User: The target is small ribosomal subunit protein uS15 from Cutibacterium acnes.

Target sequence: MDAAEKKKIIEEYATHPGDTGSPDVQVAILTKRIAELTEHLKVHKGDHHSRRGLMLMVGQRRRLLNYIAKNDIEHYRELIARLGLRR

Starting nanobody, numbered sequentially along the chain: AVQLQASGGGFVQPGGSLRLSCAASGFISNIEYVGWFRQAPGKEREFVSYIRLSKDSGYYEDSVKGRFTISRDNSKNTVYLQMNSLRAEDTATYYCAATVRITGSRFYRIYWGQGTQVTVSS

Folding the sequences together gives this model.
Amino acid sequence: MDAAEKKKIIEEYATHPGDTGSPDVQVAILTKRIAELTEHLKVHKGDHHSRRGLMLMVGQRRRLLNYIAKNDIEHYRELIARLGLRR
Amino acid sequence: AVQLQASGGGFVQPGGSLRLSCAASGFISNIEYVGWFRQAPGKEREFVSYIRLSKDSGYYEDSVKGRFTISRDNSKNTVYLQMNSLRAEDTATYYCAATVRITGSRFYRIYWGQGTQVTVSS
């Protein structure tokens, strides 16, 4: 994921002006990185270092999503729908 | 849609003051935040300040705290950035942006105004 793509995601999921690190933004960035690494691993099936990285990112995203859901369940539902994630 | 018009830029000596205005028009009922950003030549656009309209409270990037004050005029749908004690490093194109809640959603859309030039030079 390049800098221009990351900036677009940040602007799309920002919750206030200047937001670069809210849980919403972090989840959106992780979701893009997880998708890219998943496609990479379809081609590089023996890349165990990248597979470990994928598992760590999935765990991080899960913790952030749990935090978001605890604070505002309706926002969480809308966020996962927008990102195409399971409920 | 929301249209934003930024104005009030100009030339000023170090230590001087300027007041920028950001006038909003169009579908303005869902604006929750108005912010100011700036971009100097050869640098990335950086956050300066925002105001949350419901609380009339401002938030500032560290380098401008104590020198800049963000405020609003409800009757004119206008947000101001009062810039005092200006320095050469404050020279930039300043942009205002509105964060608008999407109707029926917990998500936002950002609308950007045209830039206004601020030049601080002796």
């Amino acid at each position: 994921m390049d800098a221009a793509e990351k900036k677009k995601i940040i602007e799309e999921y920002a919750t206030h002006p200047g937001d670069t690190g809210s849980p919403d933004v972090q989840v959106a960035i992780l979701t893009k990185r997880i998708a890219e690494l998943t496609e990479h691993l379809k081609v590089h099936k023996g890349d165990h270092h990248s597979r470990r990285g994928l598992m760590l990112m999935v765990g991080q995203r899960r913790r952030l999503l749990n935090y978001i859901a605890k604070n505002d369940i309706e926002h969480y539902r809308e966020l996962i729908a927008r990102l195409g994630l399971r409920r | 849609a929301v249209q934003l018009q930024a104005s009030g830029g100009g030339f000023v000596q170090p230590g001087g003051s300027l007041r920028l205005s950001c006038a909003a028009s169009g579908f303005i009922s869902n604006i929750e935040y108005v912010g100011w950003f700036r971009q100097a030549p050869g640098k990335e656009r950086e956050f300066v300040s925002y105001i949350r309209l419901s609380k009339d409270s401002g938030y500032y990037e560290d380098s401008v705290k104590g020198r800049f004050t963000i405020s609003r005029d409800n009757s004119k749908n206008t947000v101001y950035l009062q810039m005092n004690s200006l320095r050469a490093e404050d020279t930039a194109t300043y942009y205002c942006a509105a964060t608008v809640r999407i109707t029926g959603s917990r998500f936002y859309r950002i609308y950007w105004g045209q830039g206004t030039q601020v030049t601080v030079s002796s």

Advisor: Every structure and binding effect described here is computed, not measured.

User: In the first round, what comes of giving the nanobody tyrosine in place of Thr99 and valine in place of Ile110, both in CDR3?

Advisor: The starting design has no reliable pose, so the old contacts are unknown. The predicted effect is strongly positive, and this becomes the parent sequence. Tyr99 rests against target His16 and Pro17, and Val110 against target Glu11. An aromatic ring plausibly suits that target loop, though either mutation could be responsible.

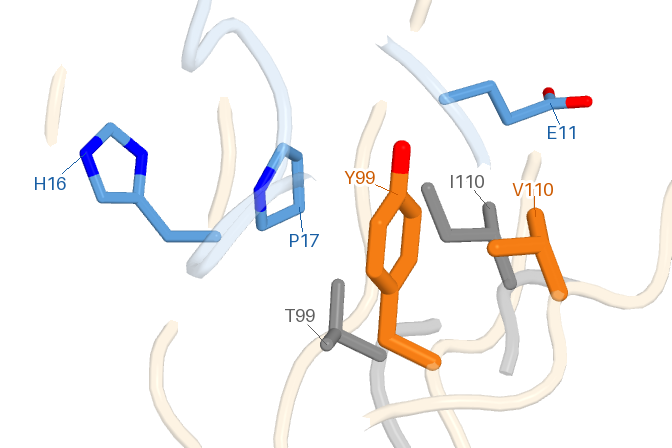
Tyr99 and Val110 (orange) replace threonine and isoleucine (gray) beside target Glu11, His16 and Pro17 (blue). Dashes in these pictures mark polar contacts in a single prediction; some don't hold up in repeat predictions, and the text doesn't count them.

User: What about tyrosine in place of Ile102 and phenylalanine in place of Ser105, also in CDR3?

Advisor: Ile102 grazes target Arg82, and Ser105 hydrogen-bonds to target Glu78. The pair underperforms in silico. Tyr102 finds no lasting partner, while Phe105 leans on Glu78 without that bond. Binder Arg106 trades its salt bridge with target Asp72 for one with Asp24, suggesting an unhelpful shift of CDR3.

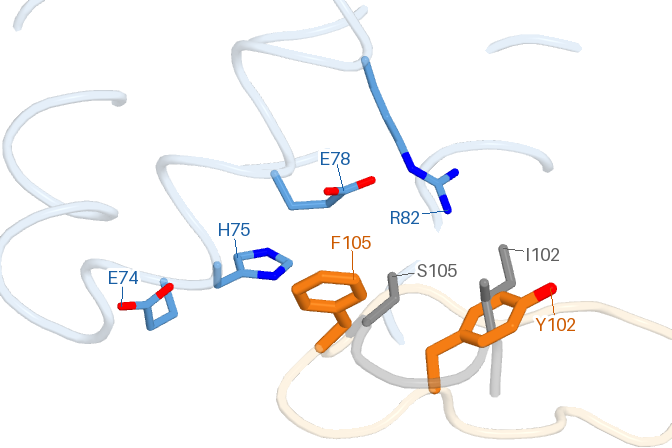
Mutations to Phe105 and Tyr102, with target Glu78 and Arg82.

User: And proline in place of Thr103, with leucine in place of Tyr108?

Advisor: Of these CDR3 residues, only Tyr108 steadily touches the target, at Thr15. The modelled interface improves, and both mutations enter the parent sequence. Leu108 still meets Thr15 and Pro103 has no steady partner, so the contacts leave the gain unexplained. Proline may stiffen the loop.

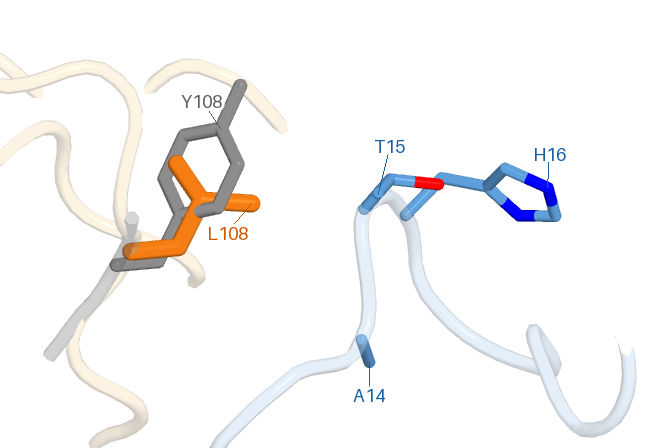
Leucine in place of Tyr108, with target Ala14, Thr15 and His16.

User: How do phenylalanine in place of Tyr50, in CDR2, and methionine in place of Phe107, in CDR3, fare?

Advisor: Tyr50 lies against target His16 and Pro17, and Phe107 nestles among target Tyr13, His75, Glu78, Leu79 and Arg82. The change is predicted to be deleterious. Phe50 keeps both partners. Met107 gains a backbone hydrogen bond to Glu78 but loses His75, and binder Leu108 and Val110 lose their contacts. A flexible chain probably fills this site less well than a ring.

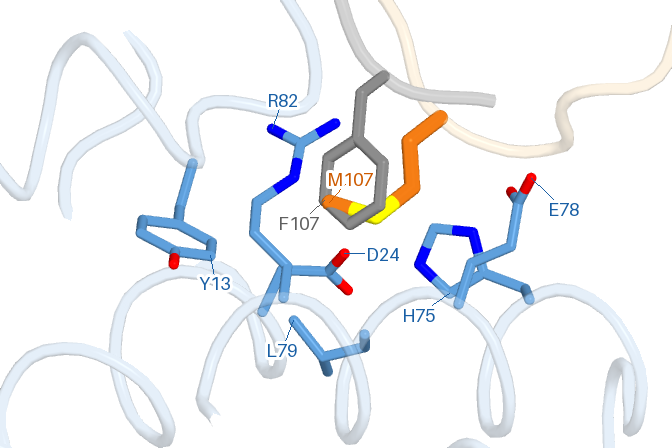
Methionine in place of Phe107, among target Tyr13, His75, Glu78, Leu79 and Arg82.

User: What of tyrosine in place of Leu53, in CDR2, and isoleucine in place of Val110?

Advisor: Leu53 has no stable contact, while Val110 touches target Glu11. This variant probably underperforms in silico. Tyr53 stays unengaged and Ile110 still reaches Glu11, but the binder's framework Trp112 loses its hydrogen bond and packing there. The extra bulk may crowd it.

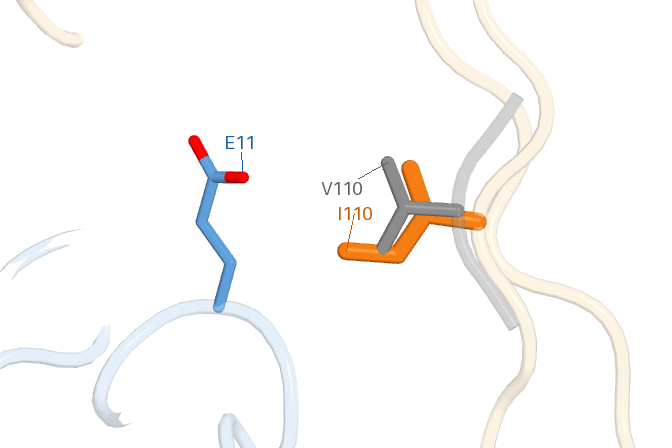
Isoleucine in place of Val110, beside target Glu11.

User: Suppose the binder has serine in place of Tyr33, in CDR1, and histidine in place of Val110?

Advisor: Tyr33 hydrogen-bonds to the target's Thr15 backbone and covers His16 and Pro17; Val110 meets target Glu11. The modelled interface deteriorates sharply. Ser33 retains only Pro17. His110 touches target Glu11 and Glu12 and bonds to the former's backbone, but binder Trp112 disengages. Lost ring surface and crowding could both contribute.

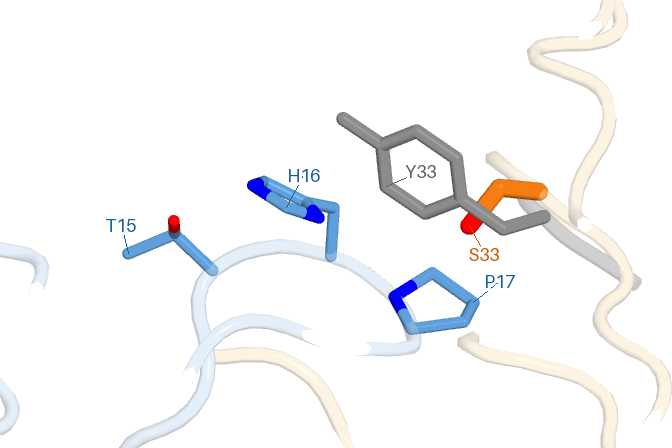
Serine in place of Tyr33, with target Thr15, His16 and Pro17.

User: What follows from tyrosine in place of Ser105 and lysine in place of Phe107?

Advisor: Ser105 bonds to target Glu78, and Phe107 sits between target Tyr13 and the helix bearing His75 and Leu79. By the model, this design is far less likely to bind. No dependable pose emerges. Lysine presumably brings charge to a site that prefers a nonpolar ring.

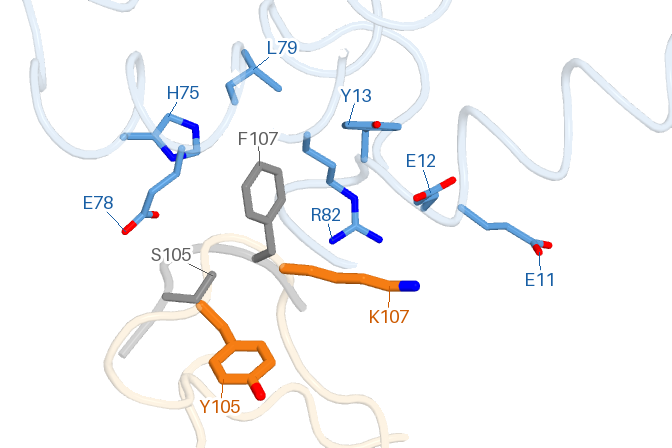
Mutations to Lys107 and Tyr105, with target Tyr13, His75, Glu78, Leu79 and Arg82.

User: And a round with arginine in place of Leu108 and isoleucine in place of Val110?

Advisor: The old residues contact target Thr15 and Glu11, respectively. The predicted effect is negative. Arg108 hydrogen-bonds to the Thr15 backbone, but binder Tyr33 loses its own bond there. Ile110 only brushes Glu11, and binder Trp112 again lets go, so the new bond apparently fails to cover the losses.

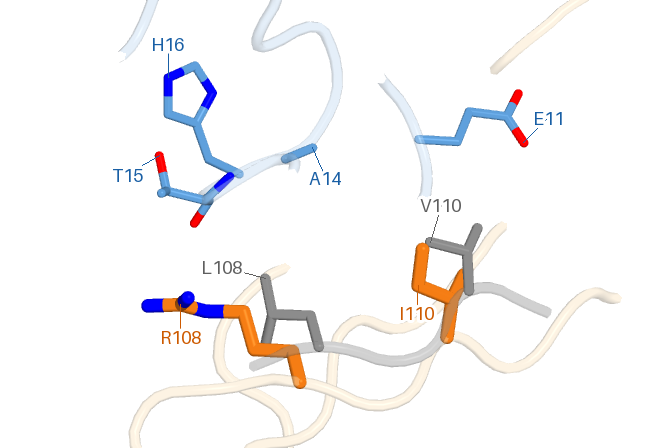
Mutations to Arg108 and Ile110, with target Glu11 and Thr15.

User: How about histidine in place of Tyr33 and arginine in place of Phe107?

Advisor: Tyr33 holds the target loop from Thr15 to Pro17, and Phe107 the helical site around target Leu79. Together the mutations are predicted to be deleterious. His33 preserves the loop contacts. Arg107 forms a salt bridge with target Glu12 but keeps only Arg82 of its old partners, so lost packing and repulsion between the arginines are likely causes.

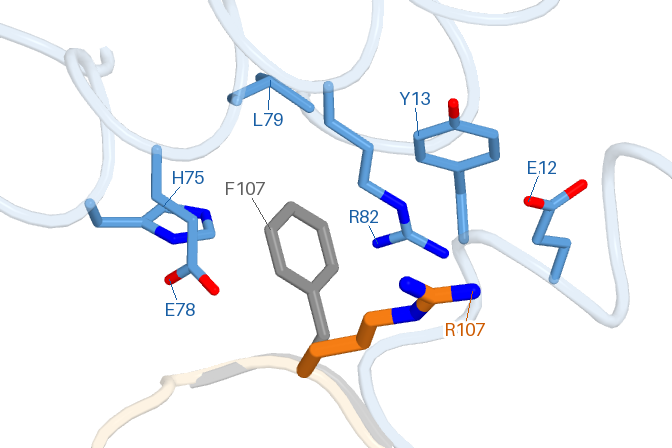
Arginine in place of Phe107, with target Glu12, Leu79 and Arg82.

User: What happens with lysine in place of Phe107 and glutamine in place of Leu108?

Advisor: Phe107 occupies that helical site, and Leu108 adjoins target Thr15. The variant underperforms heavily in silico. It cannot be placed reliably on the target, perhaps because two neighboring hydrophobic contacts turn polar at once.

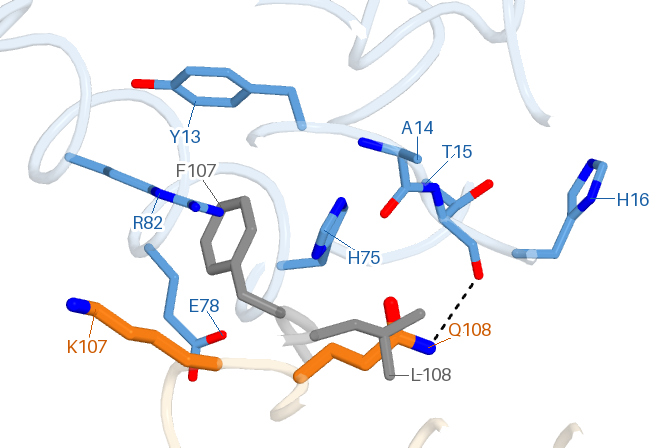
Mutations to Lys107 and Gln108, with target Tyr13, Thr15, His75 and Arg82.

User: And threonine in place of Ser105, with leucine in place of Phe107?

Advisor: Both old residues meet target Glu78, and Phe107 also reaches Tyr13, His75, Leu79 and Arg82. The predicted effect is probably negative. Thr105 touches Glu78 without serine's hydrogen bond, and Leu107 misses Tyr13 and Leu79. Leucine may be too small to span the site.

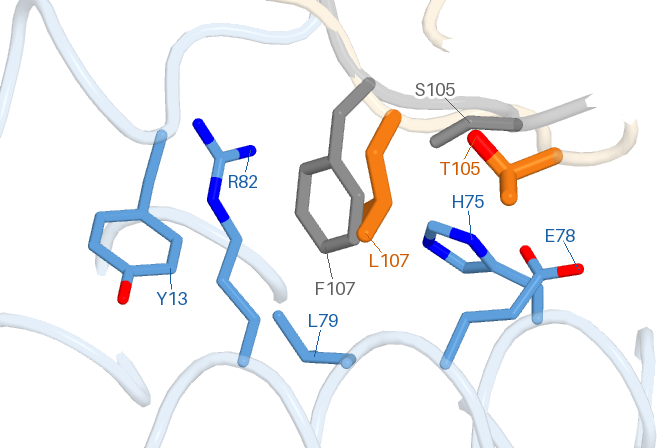
Mutations to Leu107 and Thr105, with target Tyr13, Glu78 and Leu79.

User: What do histidine in place of Phe107 and arginine in place of Val110 do?

Advisor: Phe107 lies against the target's two helices, and Val110 against its Glu11. Binding becomes much less likely, by the model. His107 hydrogen-bonds to target Arg82 and touches Glu12, leaving the other partners behind. Arg110 forms a salt bridge with Glu11, but binder Trp112 and Tyr33 lose their hydrogen bonds. The new polar links seem a poor exchange for the original fit.

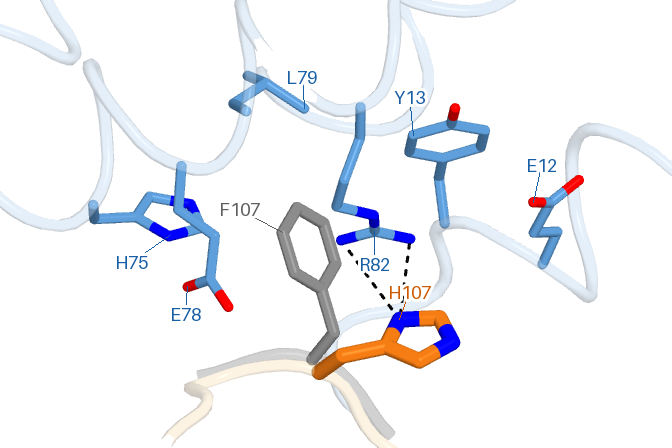
Histidine in place of Phe107, with target Glu12, Tyr13, Leu79 and Arg82.

User: What about threonine in place of Ser105 and serine in place of Arg109, in CDR3?

Advisor: Ser105 hydrogen-bonds to target Glu78, while Arg109 has no consistent partner. This design outperforms the parent sequence in silico and replaces it. Thr105 only skims Glu78 and Ser109 remains unengaged, so direct contacts do not explain why.

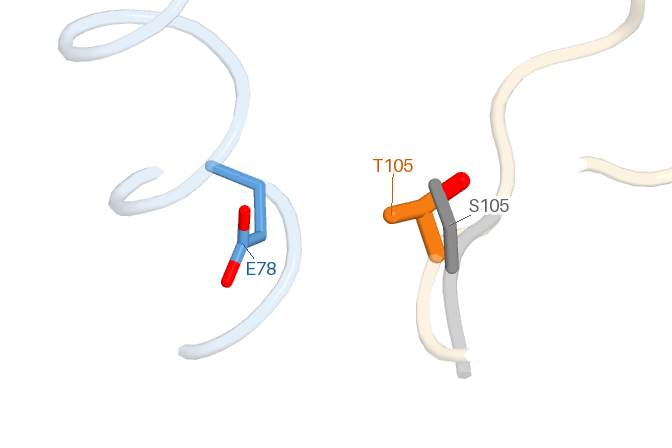
Threonine in place of Ser105, beside target Glu78.

User: How does CDR3 take histidine in place of Arg106 and isoleucine in place of Leu108?

Advisor: Arg106 forms a salt bridge with target Asp72 and lies along His75; Leu108 contacts target Thr15. The pair is predicted to be strongly deleterious. His106 hydrogen-bonds to target Asp72 and Glu78 but lacks the salt bridge. Ile108 merely grazes the target, and binder Val110 loses target Glu11. Lost charge and altered branching may both matter.

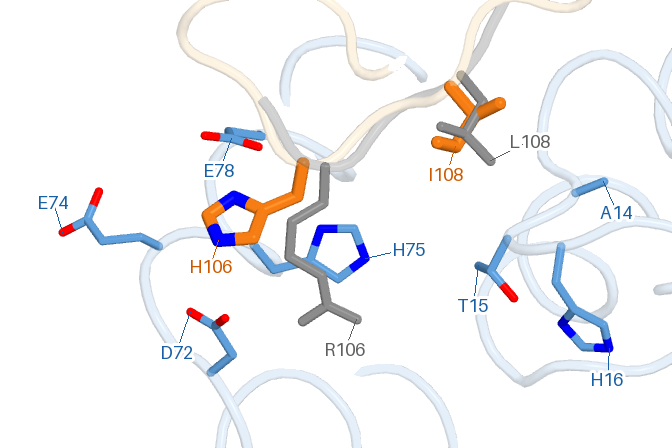
Mutations to His106 and Ile108, with target Thr15, Asp72, His75 and Glu78.

User: And asparagine in place of Tyr99, with glutamate in place of Thr105?

Advisor: Tyr99 covers target His16 and Pro17, and Thr105 lightly touches target Glu78. The modelled interface deteriorates severely, leaving no trustworthy pose. Removing the ring and setting a negative charge near Glu78 are both plausible causes.

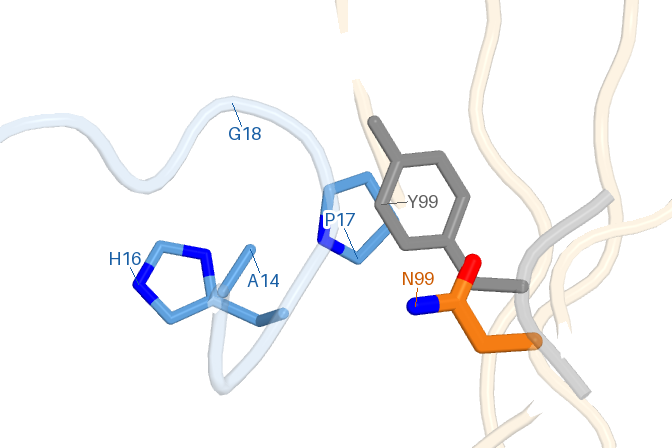
Asparagine in place of Tyr99, with target His16 and Pro17.

User: Which design is best overall?

Advisor: The last parent sequence, carrying Tyr99, Pro103, Thr105, Leu108, Ser109 and Val110, far outperforms the start in silico and has a confidently predicted interface.

Final sequence: AVQLQASGGGFVQPGGSLRLSCAASGFISNIEYVGWFRQAPGKEREFVSYIRLSKDSGYYEDSVKGRFTISRDNSKNTVYLQMNSLRAEDTATYYCAAYVRIPGTRFLSVYWGQGTQVTVSS

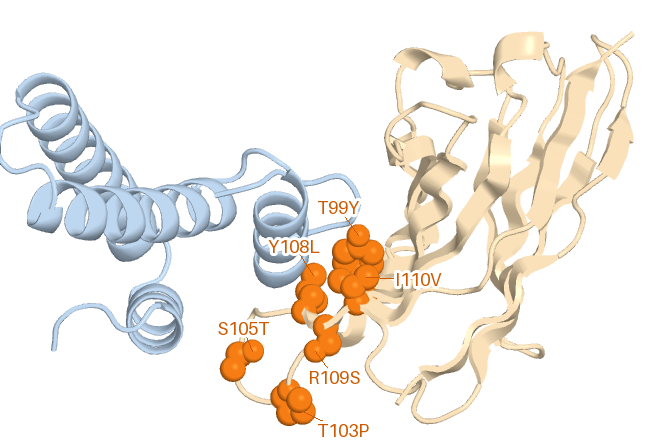
The final complex, with the target pale blue, the binder pale orange and mutated side chains as orange spheres.

User: What does this target want from a binder?

Advisor: The predictions favor aromatic rings around the target's His16 and Pro17 loop, supplied by binder Tyr33, Tyr50 and Tyr99, plus framework Phe37 and Phe47. They favor binder Phe107 against target His75, Glu78, Leu79 and Arg82, and Leu108 on target Thr15. At target Glu11, compact Val110 appears to leave room for Trp112's hydrogen bond. Salt bridges join binder Arg106 to target Asp72 and binder Glu44 to target Lys7.

Because mutations came in pairs, individual preferences are inferences. The predictions argue against small polar residues at binder positions 33 and 99, charged or polar ones at 107, and anything bulkier than valine at 110. Even methionine and probably leucine appear inferior at 107, and a new hydrogen bond or salt bridge seems not to repay the loss of well-fitted packing.